Binder design against 6-carboxy-5,6,7,8-tetrahydropterin synthase

The target is 6-carboxy-5,6,7,8-tetrahydropterin synthase from an Armatimonadota bacterium.

Target sequence: MALPMRITCEFRLEASHRLWRDDWTPDRNERIFGKCARLHGHSYRLLVTLRGPVDPETAMVRNFLDVKGVVREHVVSRLDHQDMNAVIGGIPTAERIVEWIARQLLPVFGETLYALELWETPTASASLGPEELAALRGEREAP

Starting binder, a minibinder and the first parent: GSGSGSDSFWFQALKKDLLEELKGKDLSDAEFEAEARERFRDFFMDHPMDDGEFERKFRAFLPIMRKARRELRRQ

In silico complex, binder last:
Amino acid sequence: MALPMRITCEFRLEASHRLWRDDWTPDRNERIFGKCARLHGHSYRLLVTLRGPVDPETAMVRNFLDVKGVVREHVVSRLDHQDMNAVIGGIPTAERIVEWIARQLLPVFGETLYALELWETPTASASLGPEELAALRGEREAP
Amino acid sequence: GSGSGSDSFWFQALKKDLLEELKGKDLSDAEFEAEARERFRDFFMDHPMDDGEFERKFRAFLPIMRKARRELRRQ
């Protein structure tokens, strides 16, 4: 039985967003979200982790270039240099963005998608681990 | 020299947002620059920038805003 390994690829995304609810008064939005209620930018760091057996013929879990191609096509090309509010909708918090990313990648990576980690700033992140990703897979498979 | 393609993206995003915020306000040139500076600071609130870098980027942004303001006033 081949030892399962994890591999991680890192991506950069630069985008703008604001935290705002249209069904709240301006005063309520400003009290709750503060400066984040106004449009501002972040340089996000996305970590995509896959897990699986090392293929004995190639010595890889997956080819890094192939992983990067998929993530760039399905995620980076749609978020980089964009207004997150326009692309994600709702309140595009780090939590909502990383969930959106998971929903784009799960159809392609399936059960090999082990974790996603999105750093909104150098010191703050939101993540989905294997349990959260399994829950999202279960939603997609529900009748 | 020039920063990255991201500076162009940041500046255009902020320009559009700030023009909407200032629509209909009768500001002097000095008041306009002060508002633009504060808004620029807030837009980049989580970006590490020392004072020199901040000033260089703001001085690159300000002419873009002044041009856009002149064009809006002609309407």

All structures and binding outcomes here are computed predictions, not measurements.

Variant 1. The short version for E21N/R39E/M45F: likely much worse binding. In the parent, E21 on helix 1 forms a salt bridge with target R38, while R39 on helix 2 lies against that arginine, despite their like charges, and hydrogen-bonds to the backbone of target L39. Neither replacement keeps a steady contact. The loop residue F45 covers target K35, C36 and H40 as methionine does, but the pose shifts, so the losses around target R38 are the likelier cause.

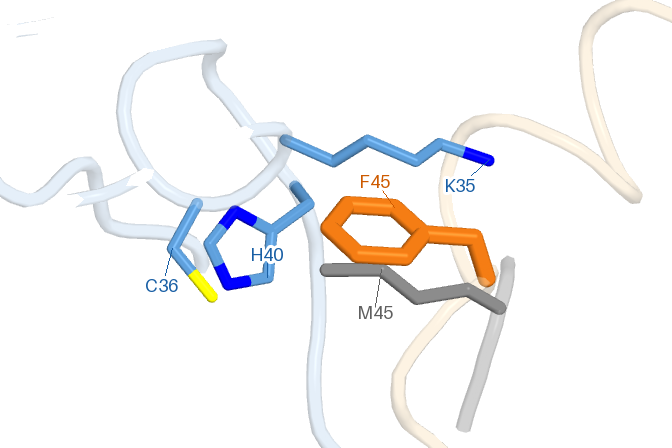
M45F beside target K35, C36 and H40, with the old side chain gray, the new one orange and target residues blue. These views use one predicted model apiece and draw its polar contacts as dashes; the description keeps to bonds found in a majority of the models.

Variant 2. What E21A/R39N produces is much weaker predicted binding. Alanine cannot form the salt bridge, and the shorter N39 only grazes target R38, without the hydrogen bond to target L39. With binder M45 untouched, this suggests that one or both of these positions matter in their own right.

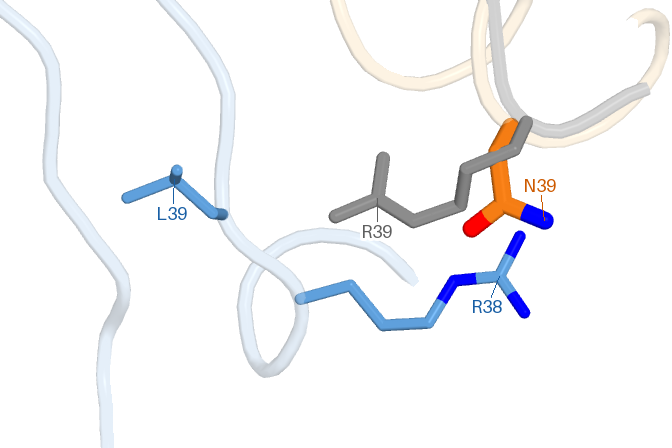
R39N with target R38 and L39.

Variant 3. The S6Y/D42Q/F43S variant shows sharply reduced binding in the prediction, and no reliable pose. In the parent, S6 on helix 1 hydrogen-bonds to target E14. On helix 2, D42 forms salt bridges with target K35 and R38, and F43 rests on target L39, H40 and G41, with a backbone hydrogen bond to the glycine. Losing both a charge and an aromatic ring could plausibly undo this patch.

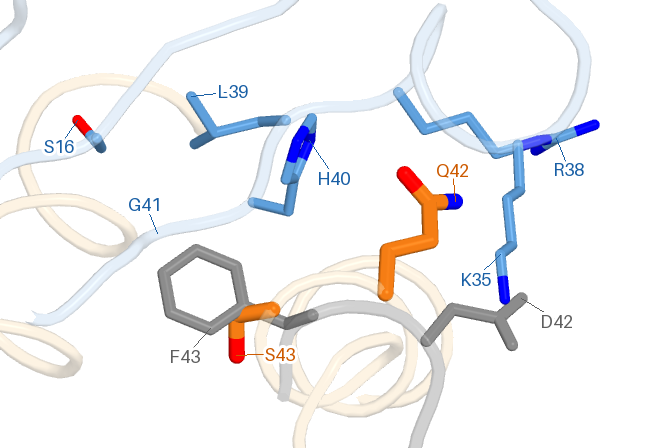
D42Q/F43S with target K35, R38, L39, H40 and G41.

Variant 4. Carrying M45T/D46S, the binder is probably weaker than the parent. In the loop after helix 2, S46 stays against target T121 and hydrogen-bonds to target H42, where aspartate simply packs. T45 gives up methionine's hold on target K35, C36 and H40, and binder D42 no longer packs against that lysine. Threonine is probably too short for this surface.

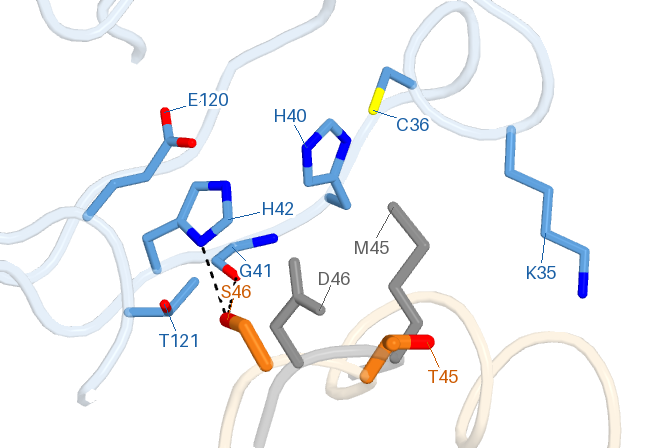
M45T/D46S with target K35, C36, H40, H42 and T121.

Variant 5. The predicted call on E21S/D42R: greatly reduces binding. No dependable pose emerges. The edits remove the acids that pair with target K35 and R38 and put a positive charge in place of one, so lost attraction and added repulsion are a reasonable explanation.

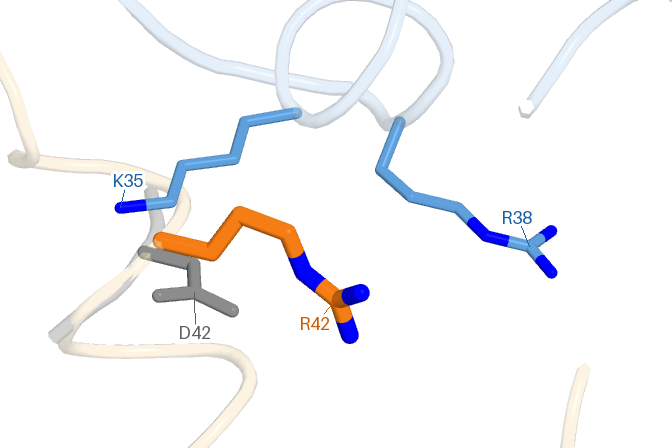
D42R with target K35 and R38.

Variant 6. The predicted affinity conferred by W10Y/D42P trails the parent's by a wide margin, and the binder has no convincing placement. The parent's W10, on helix 1, lies across target E14, A15, G41 and H42. Tyrosine keeps an aromatic ring there, whereas proline removes the charge at binder position 42 and may distort helix 2. This variant cannot separate their effects.

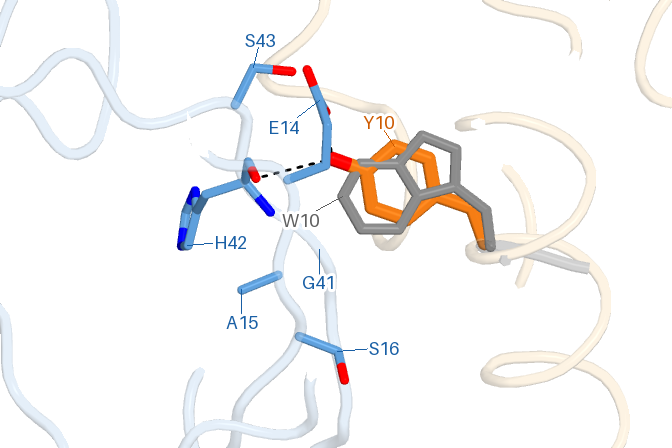
W10Y with target E14, A15, G41 and H42.

Variant 7. The short version for F9Y/W10T/D46N: likely much worse binding, with the pose unresolved. The parent's F9 sits against target A15, H81 and Q82, next to its W10 on helix 1. Threonine removes most of the bulk from one of these neighboring aromatics, which may matter more than the added hydroxyl at position 9 or the lost charge at position 46.

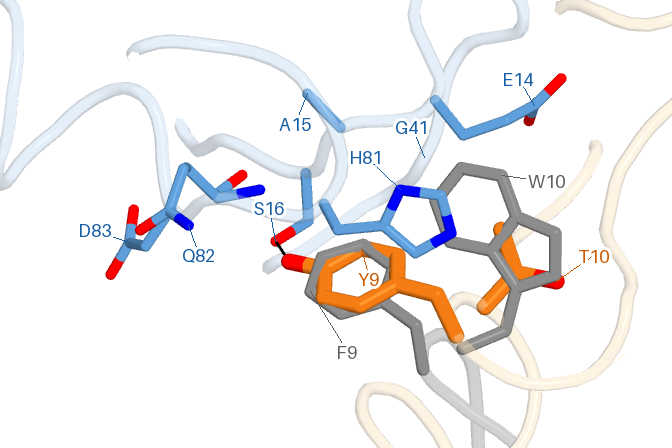
F9Y/W10T with target E14, A15, G41, H81 and Q82.

Variant 8. What F9L/D42T/F43W produces is far weaker predicted binding, again without a trustworthy pose. Leucine offers less surface to target H81 and Q82, threonine cannot form the salt bridges, and tryptophan may be too large where binder F43 meets the target backbone at G41. Any of these could contribute.

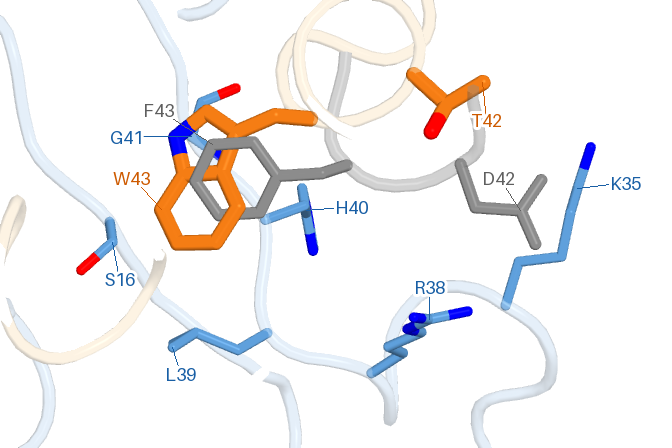
D42T/F43W with target K35, R38, L39, H40 and G41.

Variant 9. The W10Y/R39W/M45F variant shows greatly reduced binding in the model. W39 finds no lasting contact, and the pose shifts, costing the salt bridge from binder E21 to target R38. Y10 moves onto target A15, S16, H81 and Q82, while F45 keeps methionine's partners. As in variant 1, the shift accompanies replacement of both R39 and M45 in the binder, so tyrosine need not be the cause.

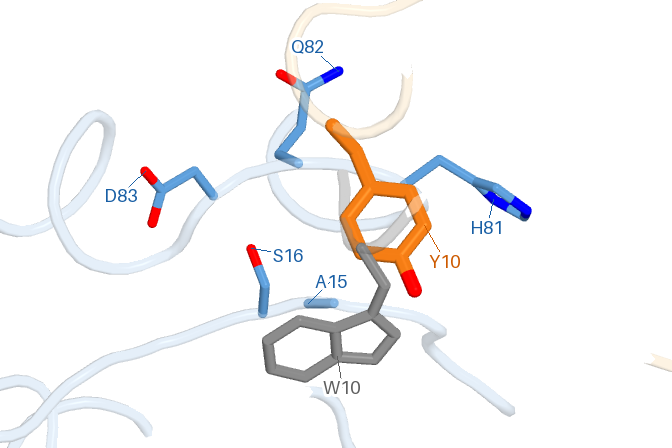
W10Y with target A15, S16, H81 and Q82, the old binder laid onto the new pose.

Variant 10. Carrying R39Y/F43D/M45Y, the binder is probably much weaker than the parent, and its position on the target is uncertain. All these edits alter residues facing the target stretch from K35 to G41. Aspartate looks especially ill-suited, since it would put a charge where binder F43 supplies nonpolar contact with target L39.

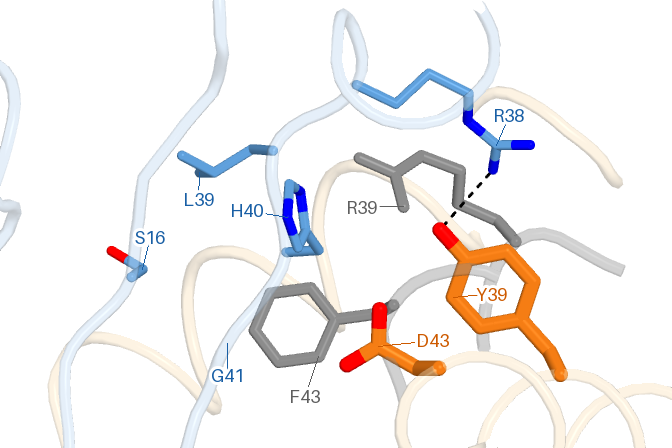
R39Y/F43D with target R38, L39, H40 and G41.

Variant 11. The predicted call on D17E/D46A: does essentially nothing to binding. On helix 1, E17 leans on target L39 just as aspartate does. A46 only brushes target G41, H42 and T121, and binder H47 gains a hydrogen bond to target S43. The acid at binder position 46 therefore seems dispensable, which points toward M45T in variant 4. The starting design remains the parent.

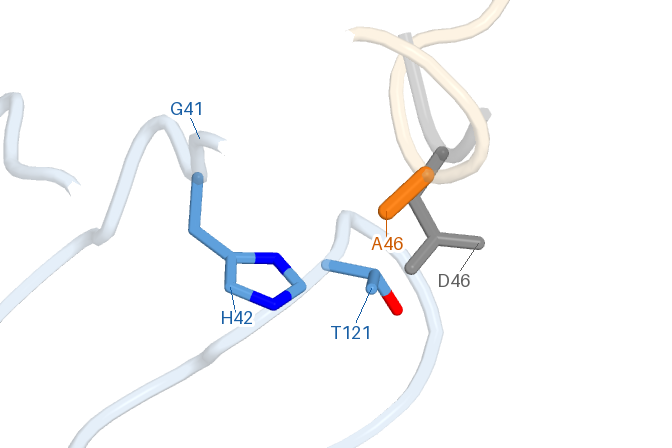
D46A with target G41, H42 and T121.

Variant 12. The predicted affinity conferred by S6K/R39Y falls far below the parent's. K6 gains a salt bridge with target E14, and Y39 still touches target R38. However, the hydrogen bond to the backbone of target L39 is gone, as are binder E21's salt bridge and binder M45's contact with target C36. Binder R39 may help organize this region, and the new ion pair evidently does not compensate.

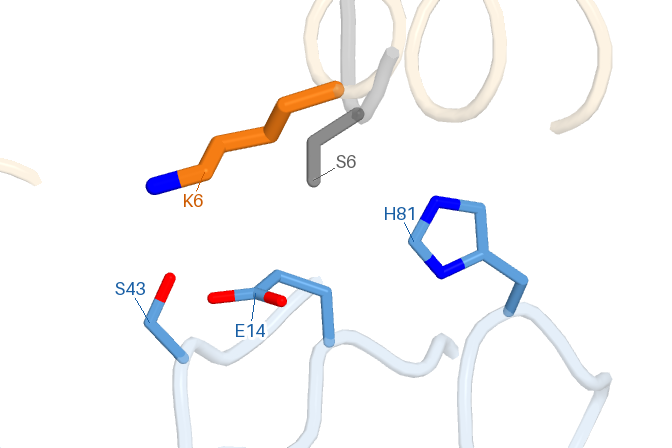
S6K with target E14, S43 and H81.

Variant 13. The short version for A13F/F43I: likely much worse binding, with no credible pose. The parent's A13, on helix 1, lightly touches target S16 and L39, so a phenyl ring may crowd that space. Isoleucine keeps binder position 43 hydrophobic, but its branched shape may fit poorly where the flat ring lies.

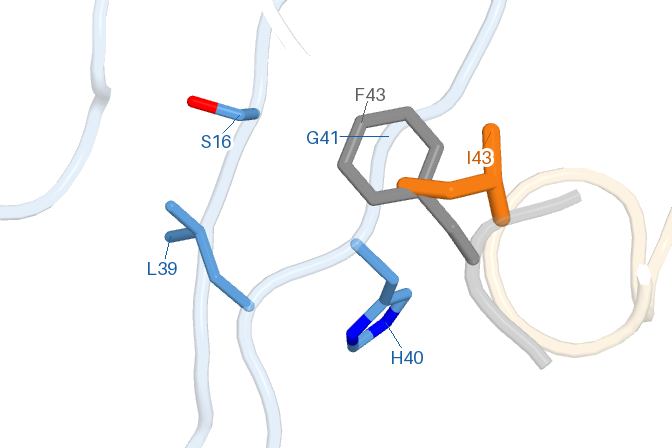
F43I with target S16, L39, H40 and G41.

Variant 14. What S8I/W10Y produces is tighter predicted binding. Y10 still packs against target E14, A15 and G41, and adds hydrogen bonds to target E14 and the backbone of target A15 and H42. Binder S6 loses its own hydrogen bond to that glutamate. Position 8 on helix 1 has no steady target contact either way, so tyrosine's combination of ring and hydroxyl is the likelier source of the gain, though it is not isolated. Its poor showing in variants 6 and 9 probably reflects the accompanying edits. This variant becomes the parent.

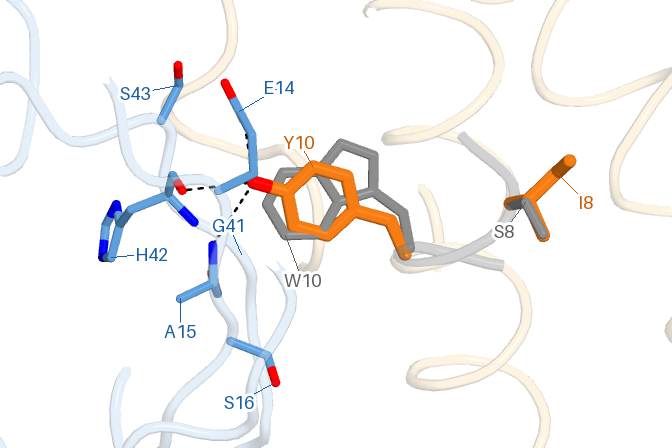
S8I/W10Y with target E14, A15, G41 and H42.

Variant 15. The Q12N/G24D variant shows essentially unchanged predicted binding. Neither binder position 12 on helix 1 nor position 24 in the following loop engages the target, before or after. The edits are not kept.

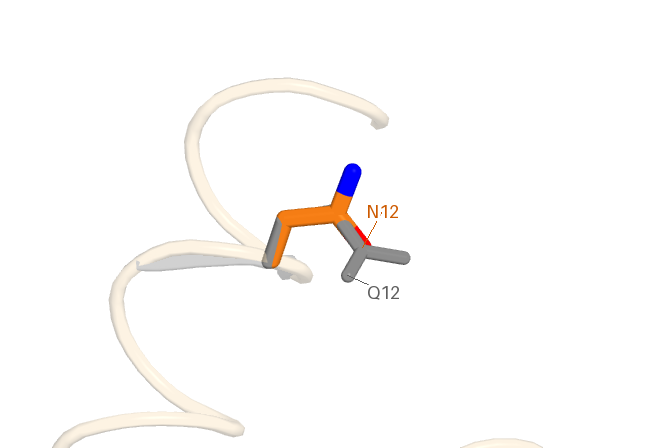
Q12N, with no target residue near enough to be drawn.

Variant 16. Carrying S6L/E21L, the binder is probably much weaker than the parent. L6 lies against target E14 as serine now does, but L21 loses the salt bridge to target R38 and gains nothing in its place. With binder R39 intact, this is the clearest sign that the glutamate matters, perhaps partly by offsetting the neighboring positive charges.

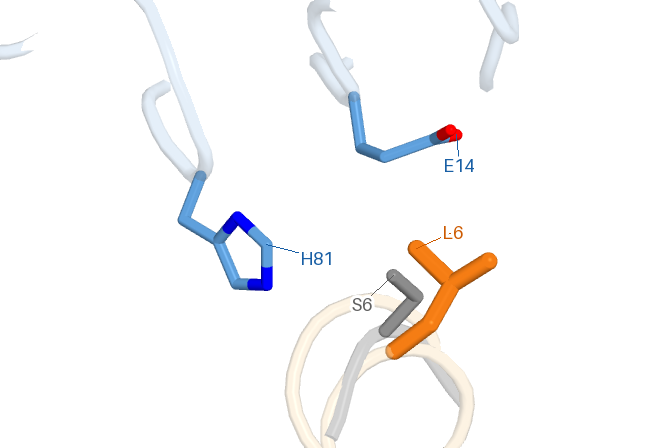
S6L with target E14 and H81.

Variant 17. The predicted call on Y10A/E21I/M45N: severely reduces binding. The pose cannot be assigned with confidence. The binder gives up the ring and hydroxyl beside target E14, the acid paired with target R38 and the long nonpolar chain on target C36, so the loss may well be shared.

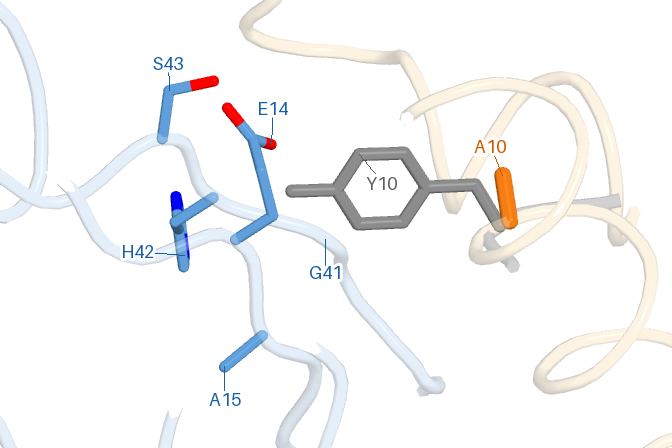
Y10A with target E14, A15, G41 and H42.

Variant 18. The predicted affinity conferred by G5S/H47I/L72A exceeds the parent's. At the start of helix 1, S5 hydrogen-bonds to target H81 through both backbone and side chain, where glycine makes only glancing contact. In the loop, I47 takes over histidine's packing on target G41 and H42, and binder P48 now reaches target P122. Position 72 on helix 3 has no steady target contact. Either change at the interface could explain the gain, and all three edits pass into the new parent.

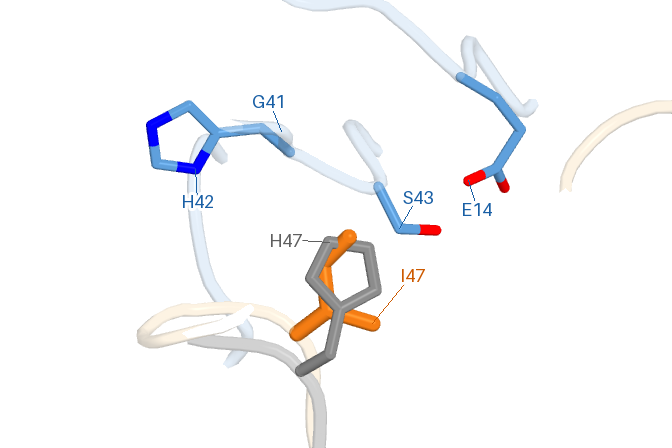
H47I with target E14, G41, H42 and S43.

Variant 19. The short version for S5G/Y10F/M45K: likely much worse binding. G5 loses the hydrogen bonds to target H81. F10, lacking the hydroxyl, makes none of tyrosine's hydrogen bonds and lies against target E14, A15, S16 and H81 instead. K45 has no steady contact, perhaps because it is repelled by target K35. The contributions cannot be separated, and the parent stands.

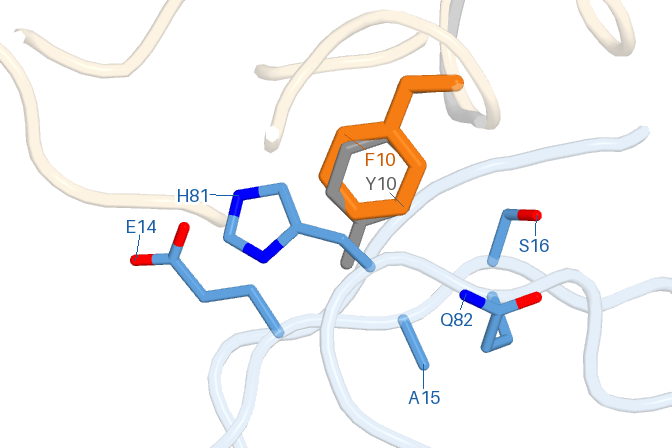
Y10F with target E14, A15, S16 and H81, the old binder laid onto the new pose.

The best design is variant 18, carrying G5S/S8I/W10Y/H47I/L72A relative to the start. It is predicted to bind far better than the starting binder, with a confidently modelled interface.

Final sequence: GSGSSSDIFYFQALKKDLLEELKGKDLSDAEFEAEARERFRDFFMDIPMDDGEFERKFRAFLPIMRKARREARRQ

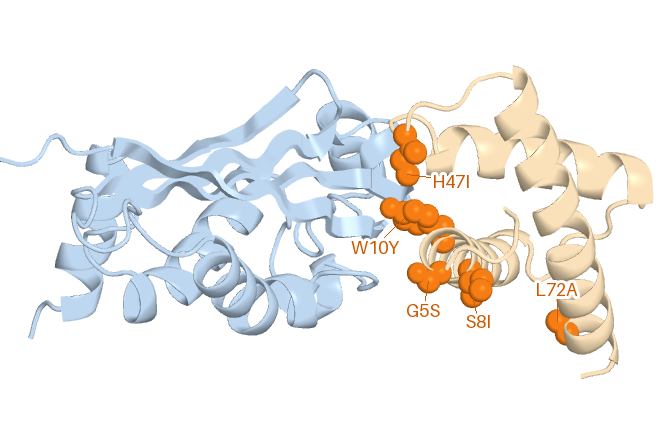
The final complex, with the target pale blue, the binder pale orange and side chains that differ from the start as orange spheres.

The predictions favor a binder that holds two neighboring regions of this target. The basic patch at target K35 and R38 favors acids at binder positions 21 and 42, together with arginine at 39, which reaches the backbone of target L39 despite the nearby like charge. Beside these, binder F43 covers target L39 to G41, and the long, nonpolar M45 covers target K35, C36 and H40. Every variant that replaces one of these binder residues is predicted to bind worse, although each carries other edits too.

Around target E14, A15 and H81, the predictions favor phenylalanine at binder position 9, tyrosine at 10 for both packing and hydrogen bonding, and a small polar serine at 5. Isoleucine at binder position 47 suits target G41 and H42. Binder positions 12, 17, 24 and 46 appear tolerant of the substitutions in variants 11 and 15.

The predictions argue against neutralizing or reversing the binder's acids at 21 and 42, replacing its R39, reshaping its F43, removing the ring at 10, or putting a short or charged side chain at 45. A new contact elsewhere does not appear to make up for loosening the hold on target R38.